The surface this binder covers is a mostly helical patch in the C-terminal half of a putative calmodulin from Parabasalia. Phenylalanines, methionines and aliphatic residues form its hydrophobic floor, and glutamates line its rim. All structures and binding outcomes here are computed predictions, not assay results.

Target sequence: MTSAEDLNLTPEQIAEFREAFNIFDKDGDGRITAKELGTVMRSLGQNPSEAELQDMINEIDLDGNGTIEFDEFLYMMNRQMKEGDTEEEIKDAFRVFDKDGDGKITAAELAHIMKNLGEPLTQEEVDEMIAQADTNKDGIIDYGEFVHLMLTS

Starting binder, 88 residues: SNKEYAEYLAEKLKNLIRAGKATFEDAKRILRERFGYISAITQFLLLIHYLAVDNSSGMSDELLLKLMKATVKLAQIEKEEREAAENN

Backbone model:
Amino acid sequence: MTSAEDLNLTPEQIAEFREAFNIFDKDGDGRITAKELGTVMRSLGQNPSEAELQDMINEIDLDGNGTIEFDEFLYMMNRQMKEGDTEEEIKDAFRVFDKDGDGKITAAELAHIMKNLGEPLTQEEVDEMIAQADTNKDGIIDYGEFVHLMLTS
Amino acid sequence: SNKEYAEYLAEKLKNLIRAGKATFEDAKRILRERFGYISAITQFLLLIHYLAVDNSSGMSDELLLKLMKATVKLAQIEKEEREAAENN
Repeated sequence: MTSAEDLNLTPEQIAEFREAFNIFDKDGDGRITAKELGTVMRSLGQNPSEAELQDMINEIDLDGNGTIEFDEFLYMMNRQMKEGDTEEEIKDAFRVFDKDGDGKITAAELAHIMKNLGEPLTQEEVDEMIAQADTNKDGIIDYGEFVHLMLTS
Repeated sequence: SNKEYAEYLAEKLKNLIRAGKATFEDAKRILRERFGYISAITQFLLLIHYLAVDNSSGMSDELLLKLMKATVKLAQIEKEEREAAENN
């Protein structure tokens, strides 16, 4: 497990997470039960499914005792938050590509992303990808619509 | 190797989605299990793949595989960048 500084969390975030964690650390031993993990995460605005919670527990519960230390909890929270589950987080990620601030991603930006990932596309392939996301058929992706789909899917 | 694993995982995910055996949330969970964090851009690429299959778009199997390979590669790069920062 890594320290909180290795996860690039702000002191404010760490303090908030510590307060929530401490409410459920009833014995004061620095641990919460796996059953409490979901409740703590929901108190901090996350909504993991039961399958997501089980996957998190399986990944980090190396001693198999069904408890979660605070450093392990920080790792899980950082991971959950980085998935872009809030509208603001998703919009912030897309703003890197939206230099005009108009809420749009162009075919050229999408093609550039794919090329940098080692999968260059023909123009026809780019157009096919845009067509899946382009509800108003203007050849540009309005990522506000994607924010909604990503939050409800 | 990491490259071989990423290509294997991409093909497996593509096939599961095409067969209707993985929802968008299932695919997100599989990627998060393997790579920890998946960014909004990674989720965006994954969603395009899912919509293409769900809408019966006729998108070629080759293009669907390219898209999933890019998705998995981005998740892998993001994990490697995070691990490099952790080792500073």

The binder meets this patch mainly through helices 3 and 4 and the loop between them. Each trial makes swaps in the reference, the best design so far. Swapped residues always belong to the binder.

## Trial 1: Positions 32 and 59

R32→K + M59→R changes a helix 2 residue with no steady target contact and a loop methionine lying against target E128, M129 and Q132. The pair is predicted to underperform the reference. No reliable pose emerges, so contacts cannot explain the result, but placing arginine near a glutamate evidently guarantees no gain.

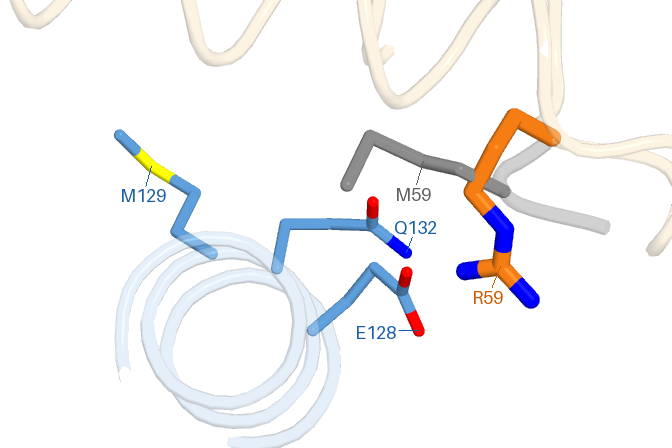
M59→R beside target E128, M129 and Q132, with the old side chain gray, the new one orange and target residues blue. Only one of the repeated predictions is pictured each time, with dashes for its possible hydrogen bonds; the text follows the consensus of the predictions, so the two can differ.

## Trial 2: Positions 37 and 38

Y37→R + I38→W alters the loop before helix 3, where Y37 grazes target E83 and I38 has no steady partner. The variant seems, in the model, to bind less strongly than the reference. R37 only brushes target Q80 and E83, W38 finds no lasting contact, and the pose shifts. The new loop may disturb the binder's seating while adding little.

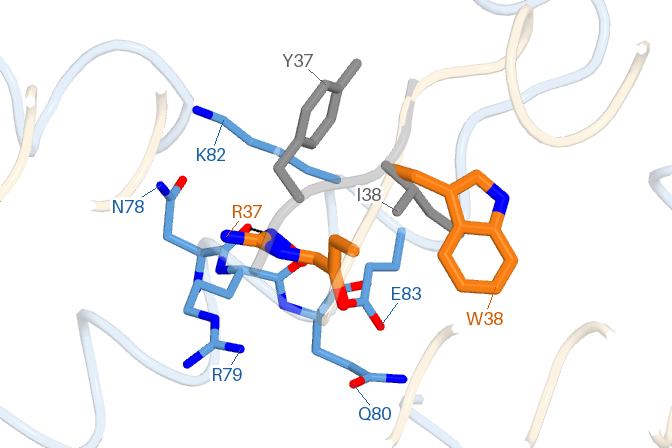
Y37→R + I38→W near target N78, R79, Q80, K82 and E83.

## Trial 3: Positions 28 and 63

K28→N + L63→R replaces a lysine that skims target D85 and M150 and a helix 4 leucine resting on target E125 and E128. The swaps seem to diminish predicted affinity sharply, and the complex cannot be placed with confidence. Glutamate has a hydrocarbon stem as well as a charged tip, and leucine may suit those stems better than arginine does, though either swap could be responsible.

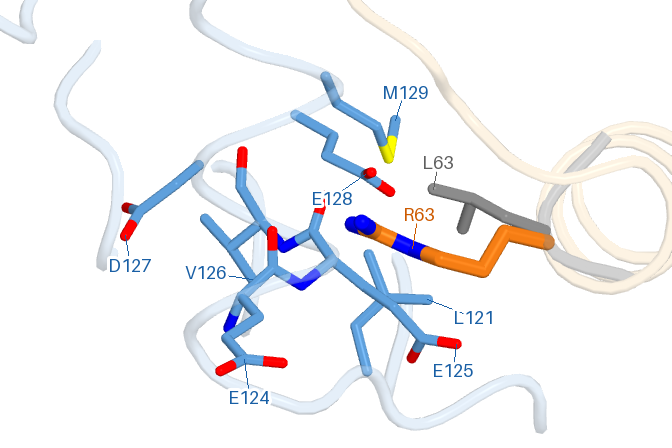
L63→R, laid onto the earlier design's pose, near target L121, E125, E128 and M129.

## Trial 4: Positions 25 and 44

In E25→M + F44→I, the glutamate starts against target S153, and the helix 3 phenylalanine among target F94, I105, I141 and F146. The set's computed standing is below the reference. M25 hardly reaches target S153, while I44 meets target F94, F97 and M150, and binder N55 gains a hydrogen bond to the backbone of target Q132. Isoleucine probably cannot fill the pocket as deeply as the ring.

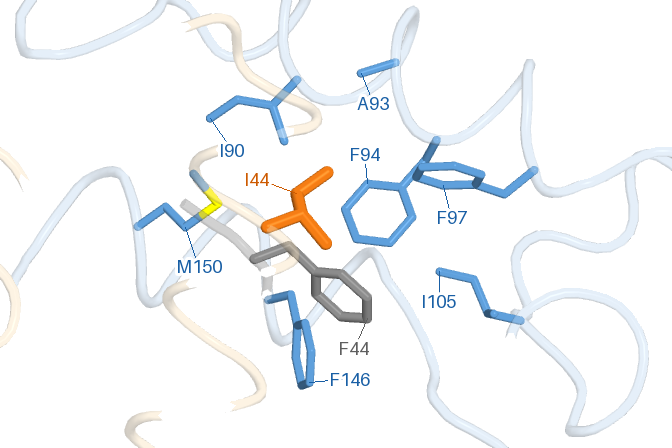
F44→I among target F94, F97, I105, F146 and M150.

## Trial 5: Positions 48 and 77

I48→F + I77→W enlarges two side chains: I48 sits against target M129 and F146, and I77 just reaches target L117. This variant is expected to bind less strongly than the reference. Its pose is uncertain, so crowding by the aromatic rings is only a possible reason.

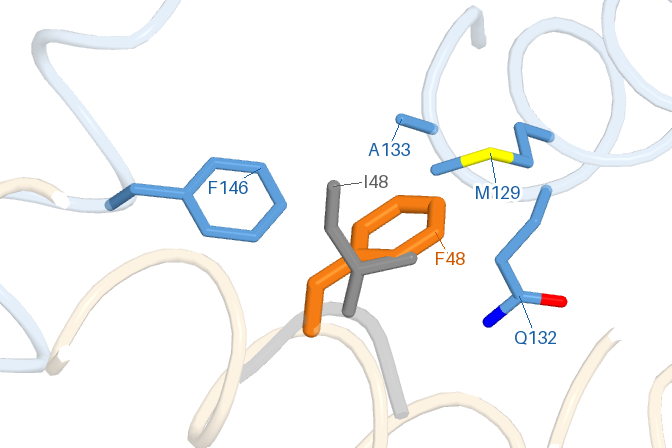
I48→F beside target M129, Q132, A133 and F146.

## Trial 6: Positions 40 and 73

A40→Y + K73→Q changes a helix 3 alanine touching target I90 and a helix 4 lysine that grazes target L117, G118 and E119. The swaps seem to enhance predicted affinity, and the variant becomes the reference.

Y40 spreads across target D85, E89, I90, A93 and M150 and forms a hydrogen bond with D85, while Q73 only brushes target L117. Binder N55 gains a hydrogen bond to target Q132, as does the backbone of binder M59 to target E128. Tyrosine plausibly suits this boundary by covering hydrophobic surface while offering its hydroxyl to the acidic rim, though its contribution is not isolated.

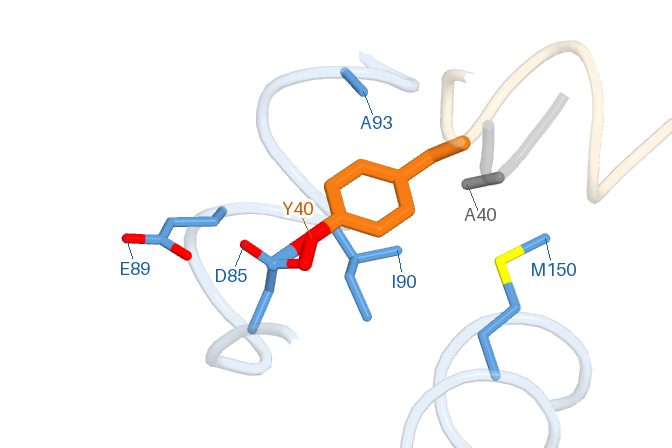
A40→Y with target D85, E89, I90, A93 and M150.

## Trial 7: Positions 41 and 67

I41→A + L67→I trims a residue lying on target F94 and F97 and reshapes one lying on target M114 and M129. The pair is predicted to outperform the reference and is carried forward.

A41 keeps target F97, and I67 keeps target M129. Binder L45 now reaches target F97, binder I48 trades target A133 and F146 for M129 and Q132, and binder L51 leaves target F146. Both swapped residues touch less, so the gain may come from helix 3 settling differently.

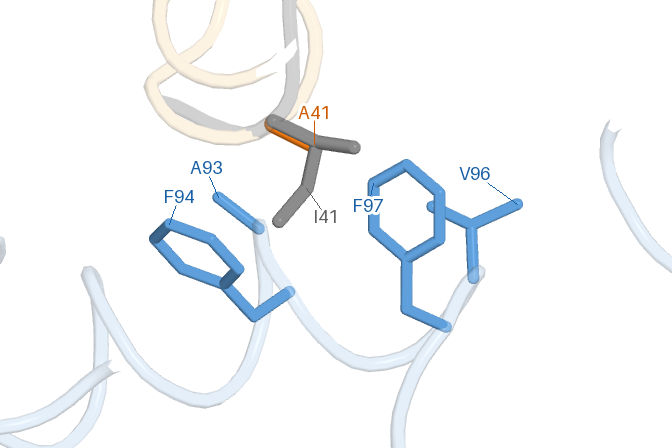
I41→A, with the old binder laid onto the new pose, near target A93, F94, V96 and F97.

## Trial 8: Positions 44 and 66

F44→L + K66→R changes the ring seated among target F94, I105, I141 and F146, and a lysine that lies along target E119 and L121 and forms a salt bridge with E125. Modelled binding is far weaker than the reference's, with no dependable pose. The swaps preserve hydrophobicity and charge respectively, which suggests that shape matters at one or both sites.

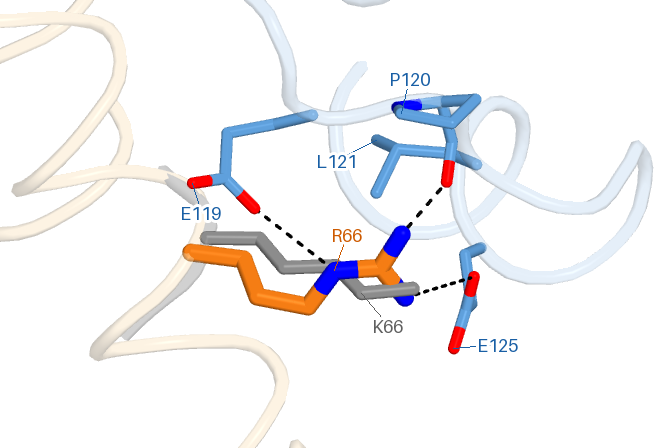
K66→R beside target E119, P120, L121 and E125.

## Trial 9: Positions 48 and 49

I48→L + H49→A alters neighbours in helix 3. I48 contacts target M129 and Q132, and H49 has no steady partner. The swaps seem to raise computed affinity, giving a new reference.

L48 only skims target M129, Q132 and A133. Binder Y40, A41 and F44 gain target T86, V96 and F97 respectively, while F44 loses target F94 and binder L47 loses target F146. The contacts offer no simple explanation. Leucine and alanine both favor helices, so a steadier helix 3 is one possibility.

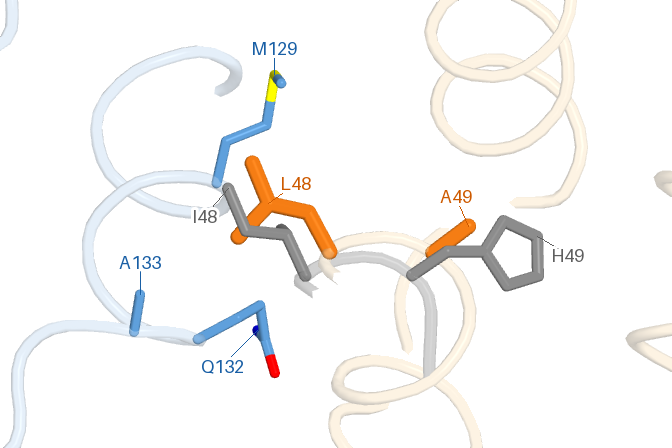
I48→L + H49→A near target M129, Q132 and A133.

## Trial 10: Positions 74 and 77

L74→P + I77→H changes two helix 4 residues facing target L117, the first in close contact and the second in slight contact. The set's predicted standing is far below the reference, and its pose is unresolved. Proline lacks the backbone hydrogen that a helix uses for bonding, so a distorted helix 4 is a likely cause, although histidine may contribute.

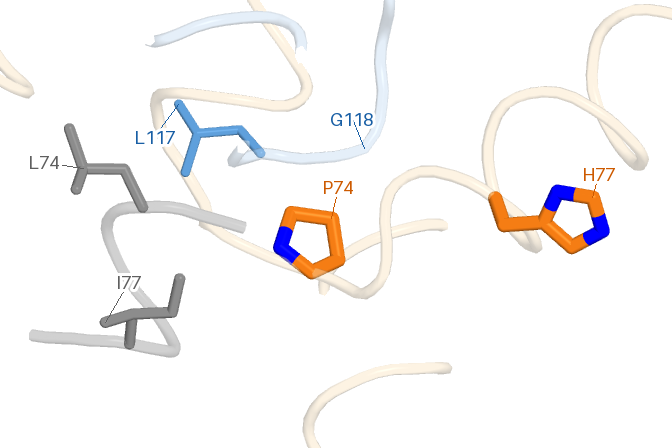
L74→P + I77→H, laid onto the earlier design's pose, beside target L117 and G118.

## Trial 11: Positions 40 and 63

Y40→N + L63→V shortens the tyrosine covering target T86, E89, I90 and M150 and the leucine on target E125 and E128. The variant is expected to bind much less strongly than the reference. N40 retains only target M150, V63 retains only target E125, and binder K66 slips off target E119. Lost surface coverage probably outweighs a regained hydrogen bond from the backbone of binder M59 to target E128.

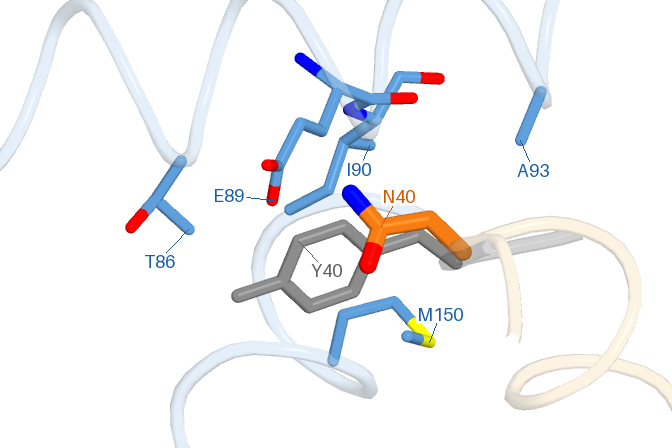
Y40→N with target T86, E89, I90, A93 and M150.

## Trial 12: Positions 52 and 77

A52→V + I77→S replaces an alanine set against target Q132 and the isoleucine that grazes target L117. The swaps seem to diminish predicted affinity. V52 makes only glancing contact with target E128, M129 and Q132, S77 has no steady partner, and contacts shift elsewhere along helix 3. Branched valine may fit poorly where alanine allows a close approach, but the serine's effect cannot be separated.

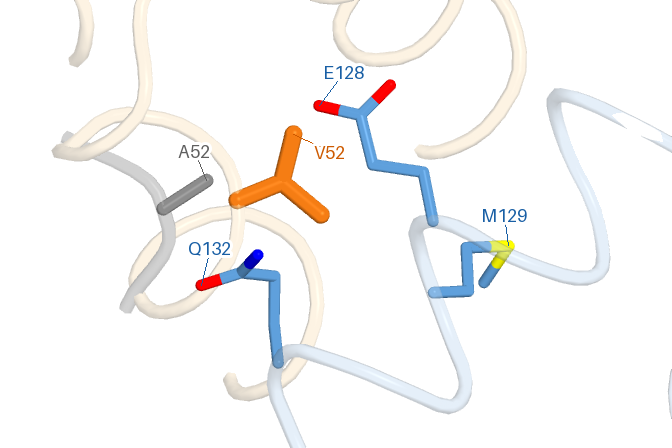
A52→V beside target E128, M129 and Q132.

## Trial 13: Positions 59 and 73

M59→V + Q73→K shortens the loop residue resting on target E128 and restores lysine where glutamine now lies against target L117. The pair is computed to underperform the reference by a wide margin.

V59 scarcely reaches target E128, whereas K73 keeps target L117. Farther away, binder A41 loses target A93 and V96 and binder F24 loses target S153, although binder Y40 and Q43 gain contacts. Methionine's long, uncharged chain may help seat the binder, a reading consistent with trial 1, though neither trial isolates it.

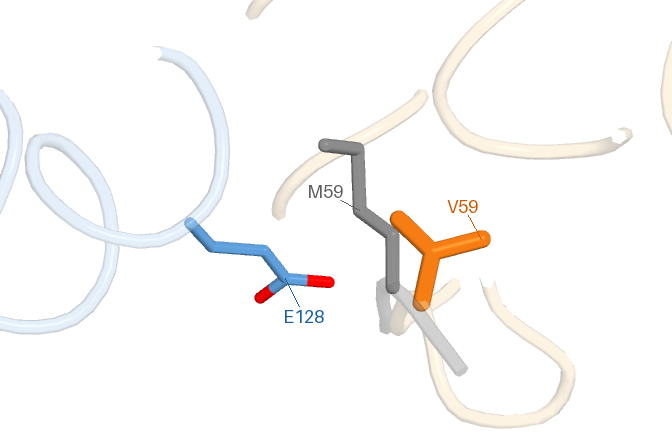
M59→V, with the old binder laid onto the new pose, beside target E128.

## Trial 14: Positions 41 and 66

A41→T + K66→T changes the alanine tucked against target A93, V96 and F97, and the lysine that contacts target E119 and L121 and pairs with E125. Predicted binding is far weaker than the reference's, and no trustworthy pose results. Threonine cannot form the salt bridge, and at position 41 it restores branching like that of the earlier isoleucine. Either could be costly.

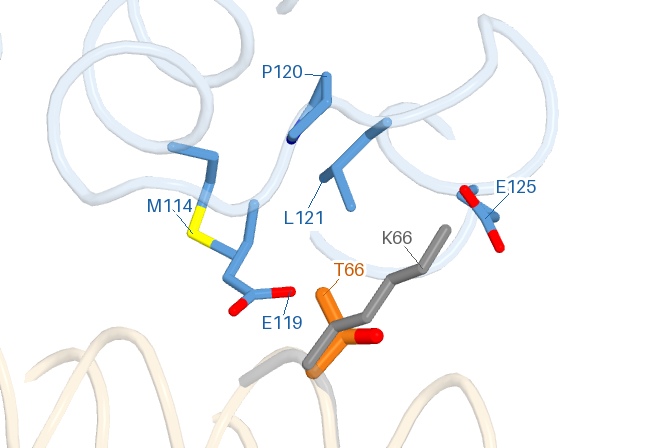
K66→T, laid onto the earlier design's pose, near target M114, E119, P120, L121 and E125.

## Trial 15: Positions 45 and 51

L45→I + L51→N changes helix 3 leucines that touch target F97 and Q132 respectively. The swaps seem to leave predicted affinity about intact, and the reference stays. Both contacts persist, N51 adds a hydrogen bond to the backbone of target Q132, and binder L48 closes onto that same glutamine. These sites may tolerate substitutes that keep their partners, or the two effects may cancel.

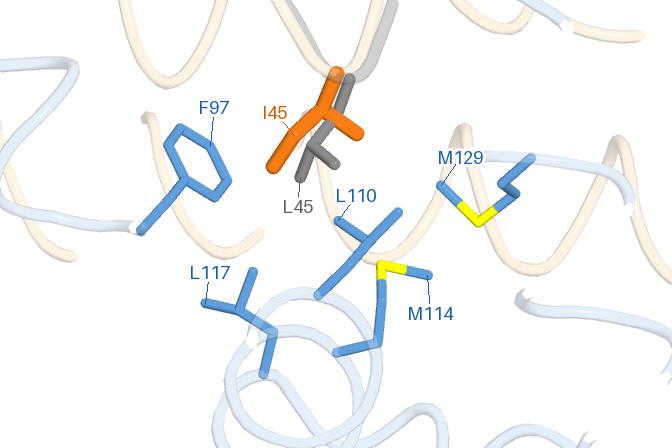
L45→I among target F97, L110, M114, L117 and M129.

## Trial 16: Positions 44 and 63

F44→V + L63→N replaces the ring now surrounded by target F97, A133, I141, F146 and M150, and the leucine on target E125 and E128. The set's computed standing is far below the reference. With no credible pose, the reason is an inference: valine probably underfills the pocket, and asparagine offers the glutamate stems little nonpolar surface.

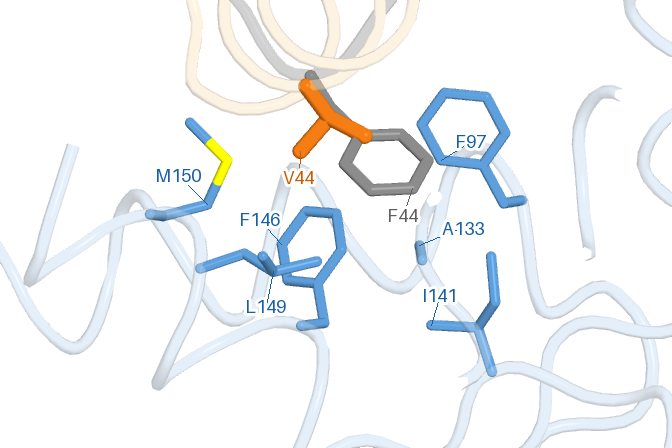
F44→V, laid onto the earlier design's pose, among target F97, A133, I141, F146, L149 and M150.

## The resulting design

The best design of the series is that of trial 9, predicted to rank far above the start. It carries A40→Y + I41→A + I48→L + H49→A + L67→I + K73→Q.

Final sequence: SNKEYAEYLAEKLKNLIRAGKATFEDAKRILRERFGYISYATQFLLLLAYLAVDNSSGMSDELLLKIMKATVQLAQIEKEEREAAENN

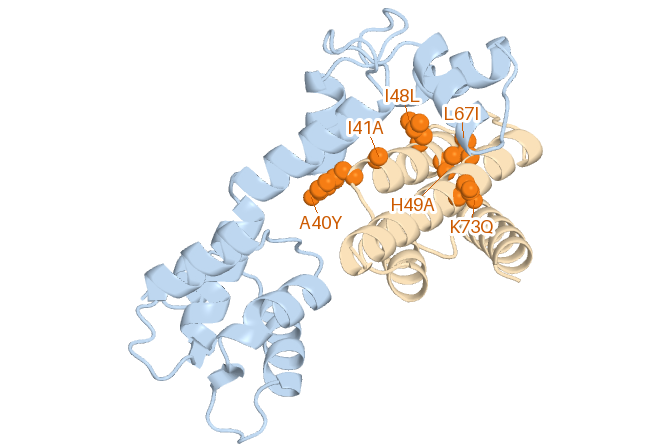
The whole final complex, with the target pale blue, the binder pale orange and side chains that differ from the start as orange spheres.

## What this target wants

Every trial pairs two swaps, so preferences at single positions remain inferences. On binder helix 3, the predictions favor phenylalanine at 44 for the hydrophobic pocket and tyrosine at 40 where that surface meets the acidic rim. Around them they favor small alanines at 41, 49 and 52, and leucine at 48. Positions 45 and 51 appear more tolerant, and binder N55 supplies a hydrogen bond to target Q132.

In the binder's loop and helix 4, they favor methionine at 59 and leucine at 63 against the target's glutamates, with lysine at 66 pairing with target E125. Nonpolar binder residues I67, A70 and L74 cover target M129, M114 and L117, with neutral glutamine at binder position 73 alongside.

The predictions disfavor designs that shrink binder positions 40, 44, 59 or 63, put arginine at 59 or 63, or replace the lysine at 66. The same holds for a branched residue at 41 or 52, added aromatic bulk at 48 and 77, and proline within helix 4.